# Side-chain changes in a minibinder against arsenate reductase

The surface that the binder covers on this arsenate reductase, from Sphingomonadaceae, is largely helical. A nonpolar patch of alanine, proline, leucine and isoleucine lies beside a group of acidic side chains, and a 68-residue minibinder lays its second and third helices across both. All structures and binding outcomes described here are computer predictions, not measurements.

Target sequence: MTVKVERGIRAGMKATIYHNPRCGTSRNALAILEEAGAVVTIVEYLKTPPSRETLARLYAKAGITPRQGLRVKEPAAAALAGAPDDAILDAMAADPILIERPIVKTEKGVVLARPADKVREVL

Starting binder: SEELERLFRLLLRRYGSPEAARRFIREALEAVERPVREGGLSEEEAREAKRRAMRILLRAAARRAESQ

Folding the sequences together gives this model.
């Protein structure tokens, strides 16, 4: 693989953030994208829930399992203890509060930006 | 409640034992209640968390029954 990332070449890069404006980490990740000059599409996933297929693709591209994307701070997430990935994805699509955030997608990849600085991995 | 009755029927079919079905439900709800108690939720927030957990359990049980 010979693609190299040059500082400044990515100004204007397109980014999508699955965002919760009430979440400090999500706000910090958005600020990093804006600081980098990205053209950001904000998806408020609590209002516009991603499909299970979209979630599966995001997690696969991020190299994590649906369980690793589960927001364990939600008390109801305990009901998914021992659940297979398909059940976790179904639950997330039906109840997006279960989705850990923020998820950031660029042409370079997908990351679950916790901590928010992980956004830099896909800039 | 209607959701609890449906969950119980699905679990009874899976396990063949009322005691096993009730144990599963009790243990799953206790696992949810522990974070609720420690999370400092209002009564309304706690009720919503428990209702959400019930929907999760019911959806998972129904999916499992369909895959058998």
């Amino acid at each position: 693989m010979t693609v190299k990332v040059e500082r400044g070449i990515r100004a204007g890069m397109k980014a999508t953030i699955y965002h919760n404006p009430r979440c400090g980490t999500s706000r910090n990740a958005l600020a990093i994208l804006e600081e980098a000059g990205a053209v950001v599409t904000i998806v408020e996933y609590l209002k516009t829930p991603p499909s299970r297929e979209t979630l599966a693709r995001l997690y696969a591209k991020a190299g994590i399992t649906p369980r690793q994307g589960l927001r364990v701070k939600e008390p109801a997430a305990a009901a998914l203890a021992g659940a297979p990935d398909d059940a976790i994805l179904d639950a997330m699509a039906a109840d997006p509060i279960l989705i850990e955030r923020p998820i950031v997608k660029t042409e370079k990849g997908v990351v679950l930006a916790r901590p928010a600085d992980k956004v830099r991995e896909v800039l | 409640s209607e959701e609890l009755e449906r969950l119980f029927r699905l679990l009874l079919r899976r396990y063949g034992s009322p005691e096993a079905a009730r144990r599963f439900i009790r243990e799953a709800l206790e696992a949810v209640e522990r974070p609720v108690r420690e999370g400092g939720l209002s009564e309304e927030e706690a009720r919503e968390a428990k209702r959400r957990a019930m929907r999760i359990l019911l959806r998972a049980a129904a999916r499992r029954a369909e895959s058998q």

At the outset, binder Val32, Pro35 and Val36, in the second helix, cover target Pro75, Ala78 and Ala79. From the third helix, binder Ile56 and Leu57 rest on the nonpolar patch, while Arg52 and Arg63 form salt bridges with target Asp95 and Asp90, respectively. Each mutant is made from the best design so far and compared with it.

## Arginine 52 to lysine

Changing binder arginine 52 to lysine ranks far lower. The arginine lies against target Ala76, Asp95 and Ile97 and pairs with the aspartate, whereas the mutant has no reliable modelled placement. Lysine keeps the charge, so the reach and flat guanidinium group of arginine probably matter.

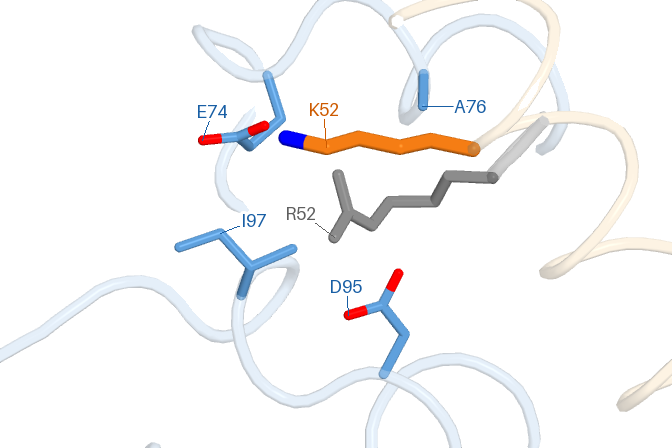
Binder arginine 52 to lysine near target Ala76, Asp95 and Ile97, with the old side chain gray, the new one orange and target residues blue. Here and below, any dashes link polar atoms that lie close in one sampled model; the text follows the consensus of the predictions, so the two can differ.

## Leucine 57 to isoleucine

Predicted affinity is far lower when leucine 57, in the binder's third helix, becomes isoleucine. The leucine rests on target Ala79; with its isomer, no convincing complex emerges. Isoleucine branches at the beta carbon, next to the backbone, which may suit both the helix and this contact less well.

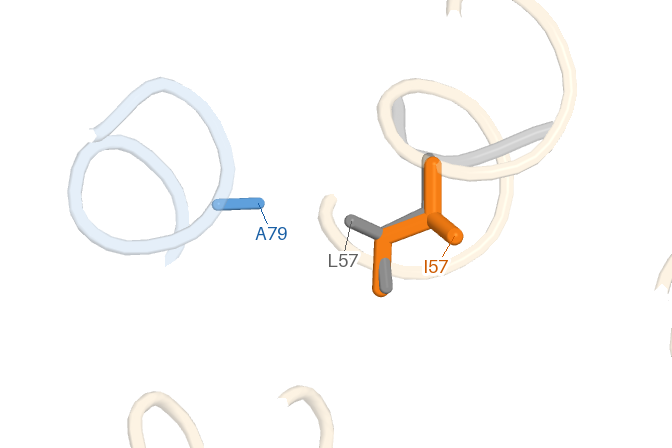
Binder leucine 57 to isoleucine, beside target Ala79.

## Arginine 55 to isoleucine

The mutation of binder arginine 55 to isoleucine ranks far lower. This third-helix arginine only grazes target Asp95, yet without it the binder's placement becomes uncertain. So faint a contact does not explain the loss, although positive charge near the acidic surface may contribute.

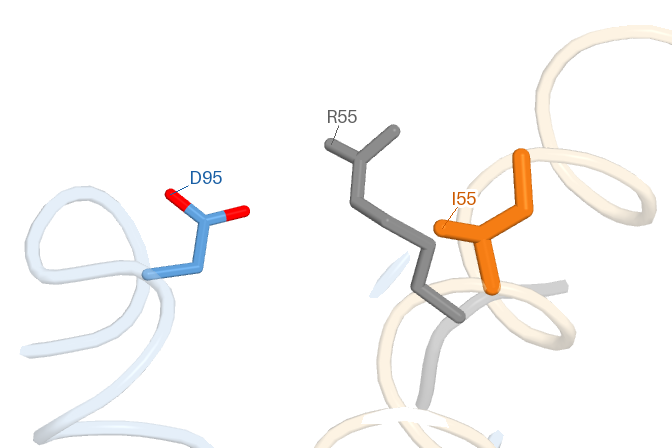
Binder arginine 55 to isoleucine, near target Asp95.

## Proline 35 to leucine and arginine 63 to alanine

Changing binder proline 35 to leucine and arginine 63 to alanine gives a far lower rank. The proline sits on target Pro75 and the arginine pairs with target Asp90, but the mutant has no dependable docked structure. Added bulk, the missing salt bridge or both could be responsible. The starting sequence remains the best design so far.

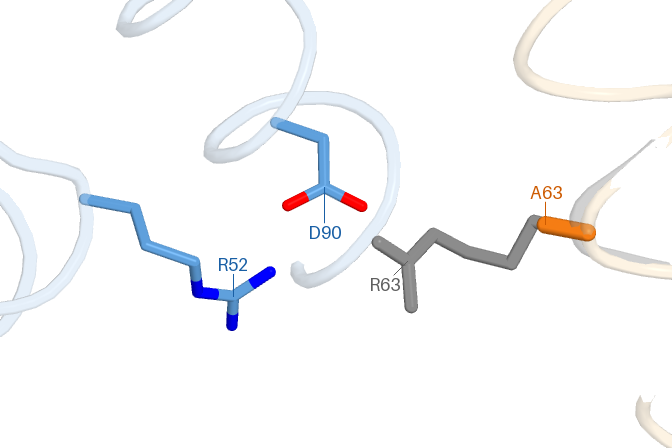
Binder arginine 63 to alanine near target Arg52 and Asp90, with the mutant laid onto the earlier design's pose.

## Proline 35 to alanine and alanine 60 to isoleucine

With binder proline 35 changed to alanine and alanine 60 to isoleucine, predicted affinity is higher, and both mutations are carried forward. Ala35 keeps the contact with target Pro75, though binder Ala49 loses its own. Ile60 reaches target Leu80, where the alanine had no lasting partner. A more regular second helix and added nonpolar packing are both plausible benefits, but this mutant cannot separate them.

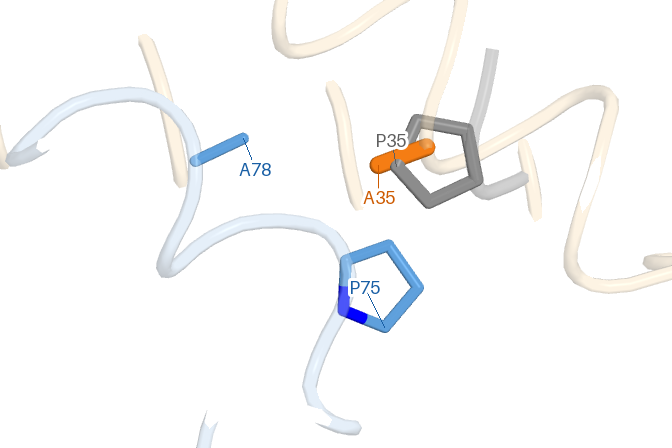
Binder proline 35 to alanine, beside target Pro75 and Ala78.

## Leucine 57 to valine

The mutant taking binder leucine 57 to valine ranks far lower. The shorter side chain only brushes target Ala79, against which leucine packs. Like isoleucine, valine is beta-branched, suggesting that this position needs its bulk farther from the backbone.

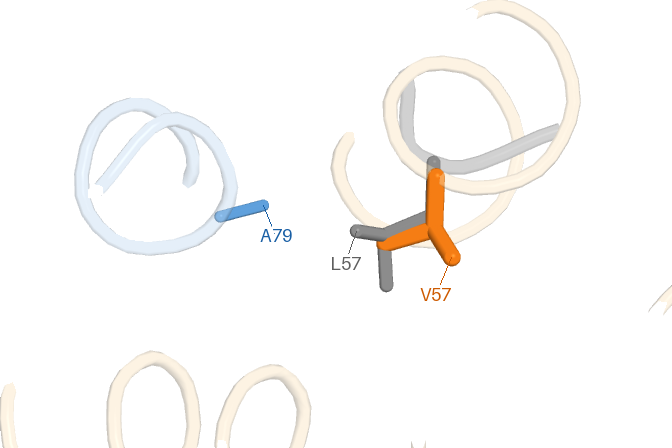
Binder leucine 57 to valine, beside target Ala79.

## Glycine 39 to lysine

Changing binder glycine 39 to lysine ranks higher and gives a new best design so far. The second-helix glycine has no persistent contact, but lysine lies along target Lys73 and Pro75 and hydrogen bonds to the backbone of Lys73, in a loop. Its long side chain probably extends the interface enough to outweigh binder Ala35 slipping off Pro75.

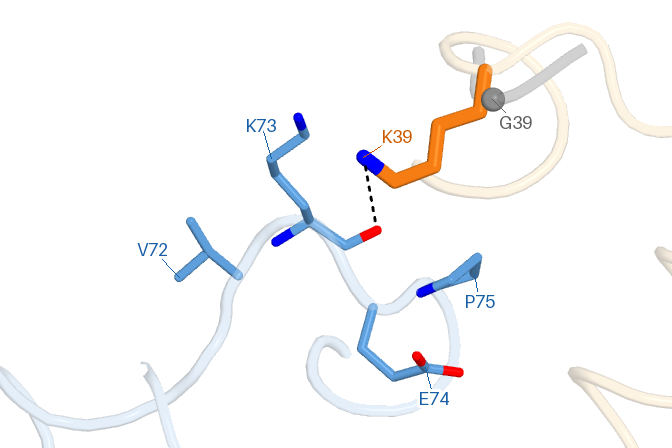
Binder glycine 39 to lysine, beside target Lys73, Glu74 and Pro75.

## Arginine 63 to histidine

Predicted affinity is lower for binder arginine 63 to histidine. The arginine packs against target Asp90 and forms a salt bridge with it, despite the nearby positive charge of target Arg52. Histidine, shorter and mostly neutral, offers Asp90 only a hydrogen bond, and binder Ile60 loses contact with target Ala87. The ion pair appears to be worth more than the repulsion costs.

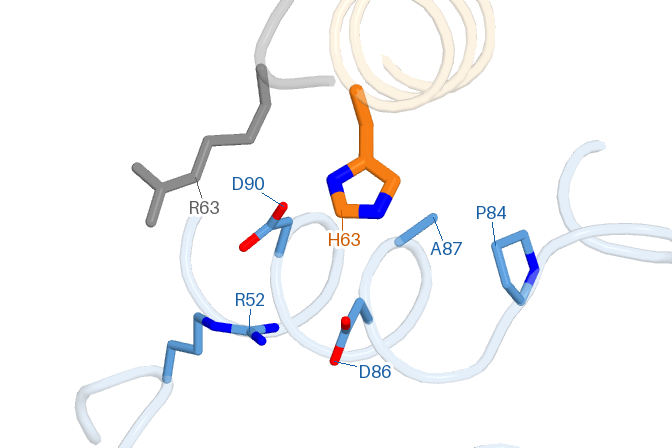
Binder arginine 63 to histidine, near target Arg52, Asp86 and Asp90.

## Alanine 28 to phenylalanine

Replacing binder alanine 28 with phenylalanine ranks far lower. The alanine, in the second helix, sits against target Ala79, and the mutant finds no well-supported position on the target. Two alanines in contact imply closely spaced backbones, which probably leave little room for a ring.

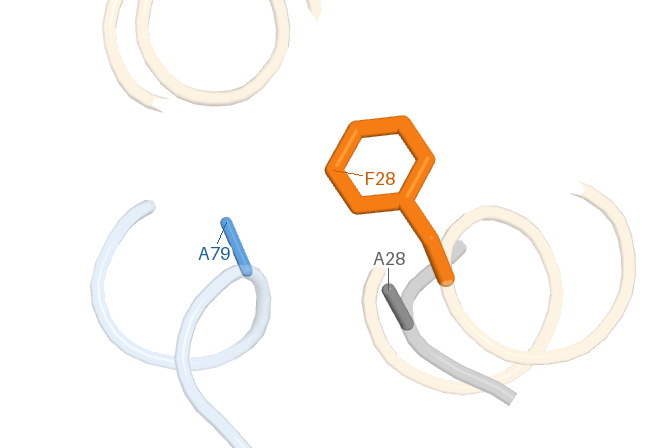
Binder alanine 28 to phenylalanine, beside target Ala79.

## Valine 36 to alanine

The mutation of binder valine 36 to alanine ranks higher and is kept. By this stage the valine has no consistent target contact, and alanine merely skims target Pro75. Elsewhere, binder Val32 gains target Ala76, binder Ala35 regains Pro75, and binder Ile56 trades Ala76 and Leu80 for Ala91, while binder Arg52 packs less against Asp95. The smaller, helix-favoring residue may let the binder settle differently.

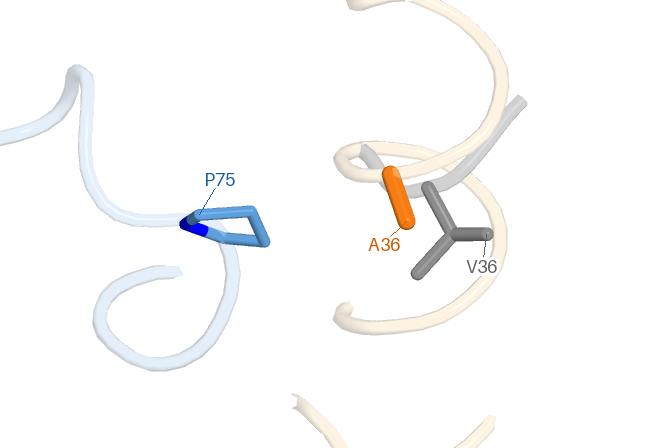
Binder valine 36 to alanine, beside target Pro75.

## Arginine 64 to proline

When binder arginine 64 becomes proline, predicted affinity is far lower. The arginine forms salt bridges with target Asp86 and Asp90 and lies on Ala87, none of which proline maintains. Proline also lacks a backbone amide hydrogen and may distort the third helix, consistent with shifted contacts at binder Ala53 and Ile56.

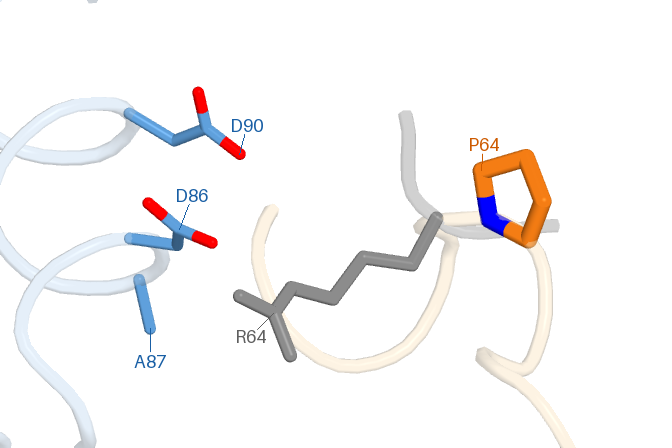
Binder arginine 64 to proline, near target Asp86, Ala87 and Asp90.

## Isoleucine 60 to threonine

Changing binder isoleucine 60 to threonine leaves the rank essentially unchanged, and isoleucine stays. Isoleucine now touches target Asp90 and Ala91, whereas threonine touches Ala87 and Asp90. Where nonpolar and acidic surfaces meet, a large hydrophobic side chain seems unnecessary.

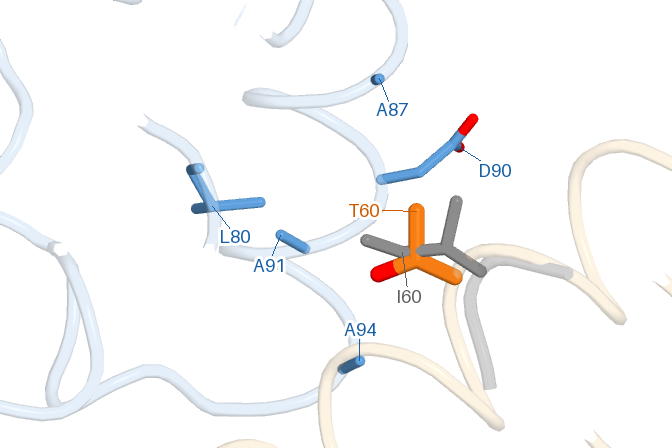
Binder isoleucine 60 to threonine, near target Ala87, Asp90 and Ala91.

## Alanine 28 to tyrosine

The mutant with binder alanine 28 changed to tyrosine ranks far lower. Tyrosine adds target Ala78 to the existing Ala79 contact, but binder Ala31 loses Ala78 and binder Val32 loses both. Despite some gains elsewhere, the ring seems to displace its neighbors, in keeping with the phenylalanine result.

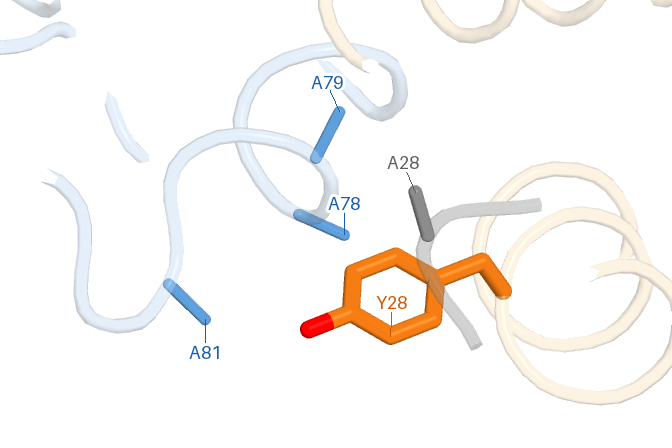
Binder alanine 28 to tyrosine, beside target Ala78 and Ala79.

## Leucine 57 to phenylalanine

Predicted affinity is lower with binder leucine 57 changed to phenylalanine. The ring keeps target Ala79 and reaches Leu80, but binder Ala53 comes away from target Ala76. The loss is milder than with isoleucine or valine, perhaps because phenylalanine shares leucine's unbranched beta carbon and is merely too bulky.

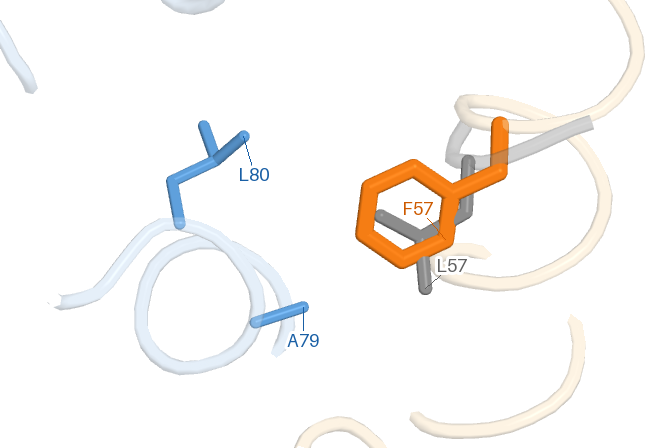
Binder leucine 57 to phenylalanine, beside target Ala79 and Leu80.

## Isoleucine 56 to leucine

Changing binder isoleucine 56 to leucine ranks far lower. Both residues touch target Ala91 and Leu98, but leucine contacts Leu80 in place of Asp95. Binder Arg52 also loses target Ile97, and binder Ile60 loses target Asp90. The shape of this side chain may set how the third helix lies, though these modest shifts hardly account for so large a drop.

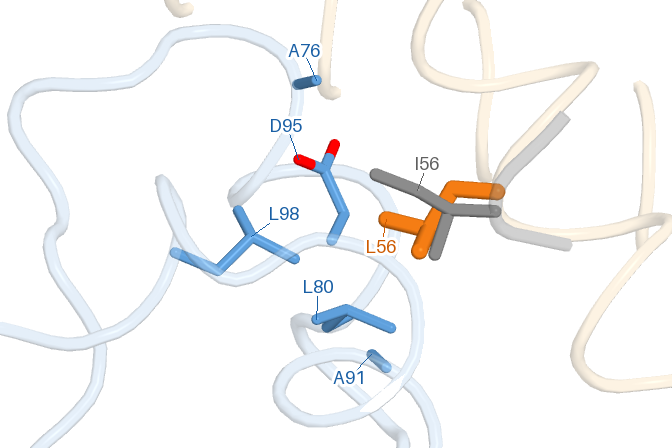
Binder isoleucine 56 to leucine, among target Leu80, Ala91, Asp95 and Leu98.

## Valine 32 to glycine and leucine 57 to arginine

Together, binder valine 32 to glycine and leucine 57 to arginine give a far lower rank. Glycine gives up the valine's packing on target Ala76, Ala78 and Ala79, while arginine replaces leucine's nonpolar contact with a hydrogen bond to the Ala79 backbone. Binder Ala28 and Ala53 lose their contacts too. The alanine patch is probably left poorly covered, though neither mutation can be singled out.

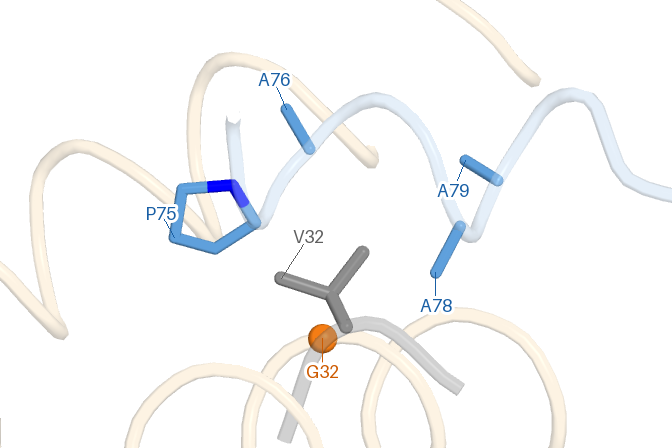
Binder valine 32 to glycine, over target Ala76, Ala78 and Ala79.

## Alanine 53 to glycine

The mutation of binder alanine 53 to glycine ranks lower. The alanine methyl group rests on target Ala76, while glycine comes only marginally into contact with Ala76 and Ala79. Binder Lys39 recovers its hydrogen bond to target Lys73, but binder Arg52 loses target Ile97 and binder Ile56 shifts. A small gap and a more flexible helix are likely causes.

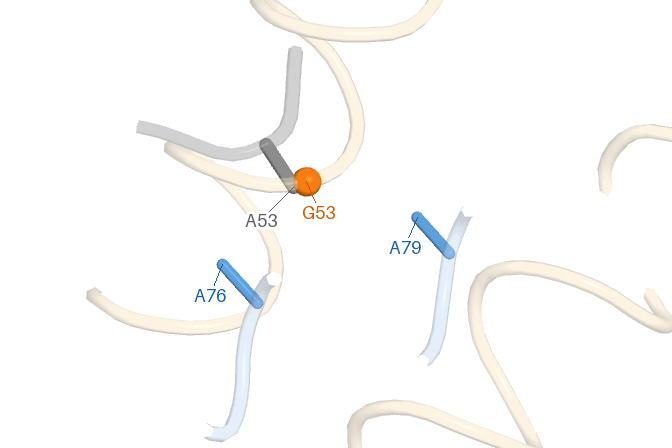
Binder alanine 53 to glycine, beside target Ala76 and Ala79.

## The resulting design and its interface

The best design overall carries proline 35 to alanine, valine 36 to alanine, glycine 39 to lysine and alanine 60 to isoleucine. It ranks far higher than the start, and its interface is predicted with confidence.

Final binder: SEELERLFRLLLRRYGSPEAARRFIREALEAVERAAREKGLSEEEAREAKRRAMRILLRIAARRAESQ

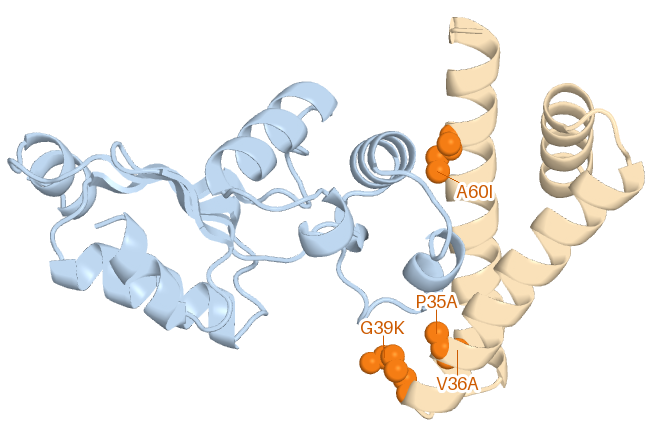
The whole final complex, with the target pale blue, the binder pale orange and side chains that differ from the start as orange spheres.

Over target Pro75, Ala76, Ala78 and Ala79, the predictions favor compact nonpolar side chains: alanine at binder positions 28 and 53, alanine over valine at 36, and leucine at 57, with Ala31, Val32 and Ala35 completing the cover. Binder Ile56 fits against target Ala91 and Leu98, and Lys39 extends the interface at Pro75.

Along the acidic side, the predictions favor arginine: binder Arg52 for target Asp95, Arg63 for Asp90, and Arg64 for Asp86 and Asp90. Binder Arg55 is also worth keeping despite its faint contact, while position 60 accepts isoleucine or threonine.

They disfavor aromatic rings at binder positions 28 and 57, glycine at 53 and proline at 64. Even conservative exchanges, such as lysine at 52, leucine at 56 or isoleucine at 57, sharply lower predicted affinity, so this surface appears to select for side-chain shape as well as charge and hydrophobicity.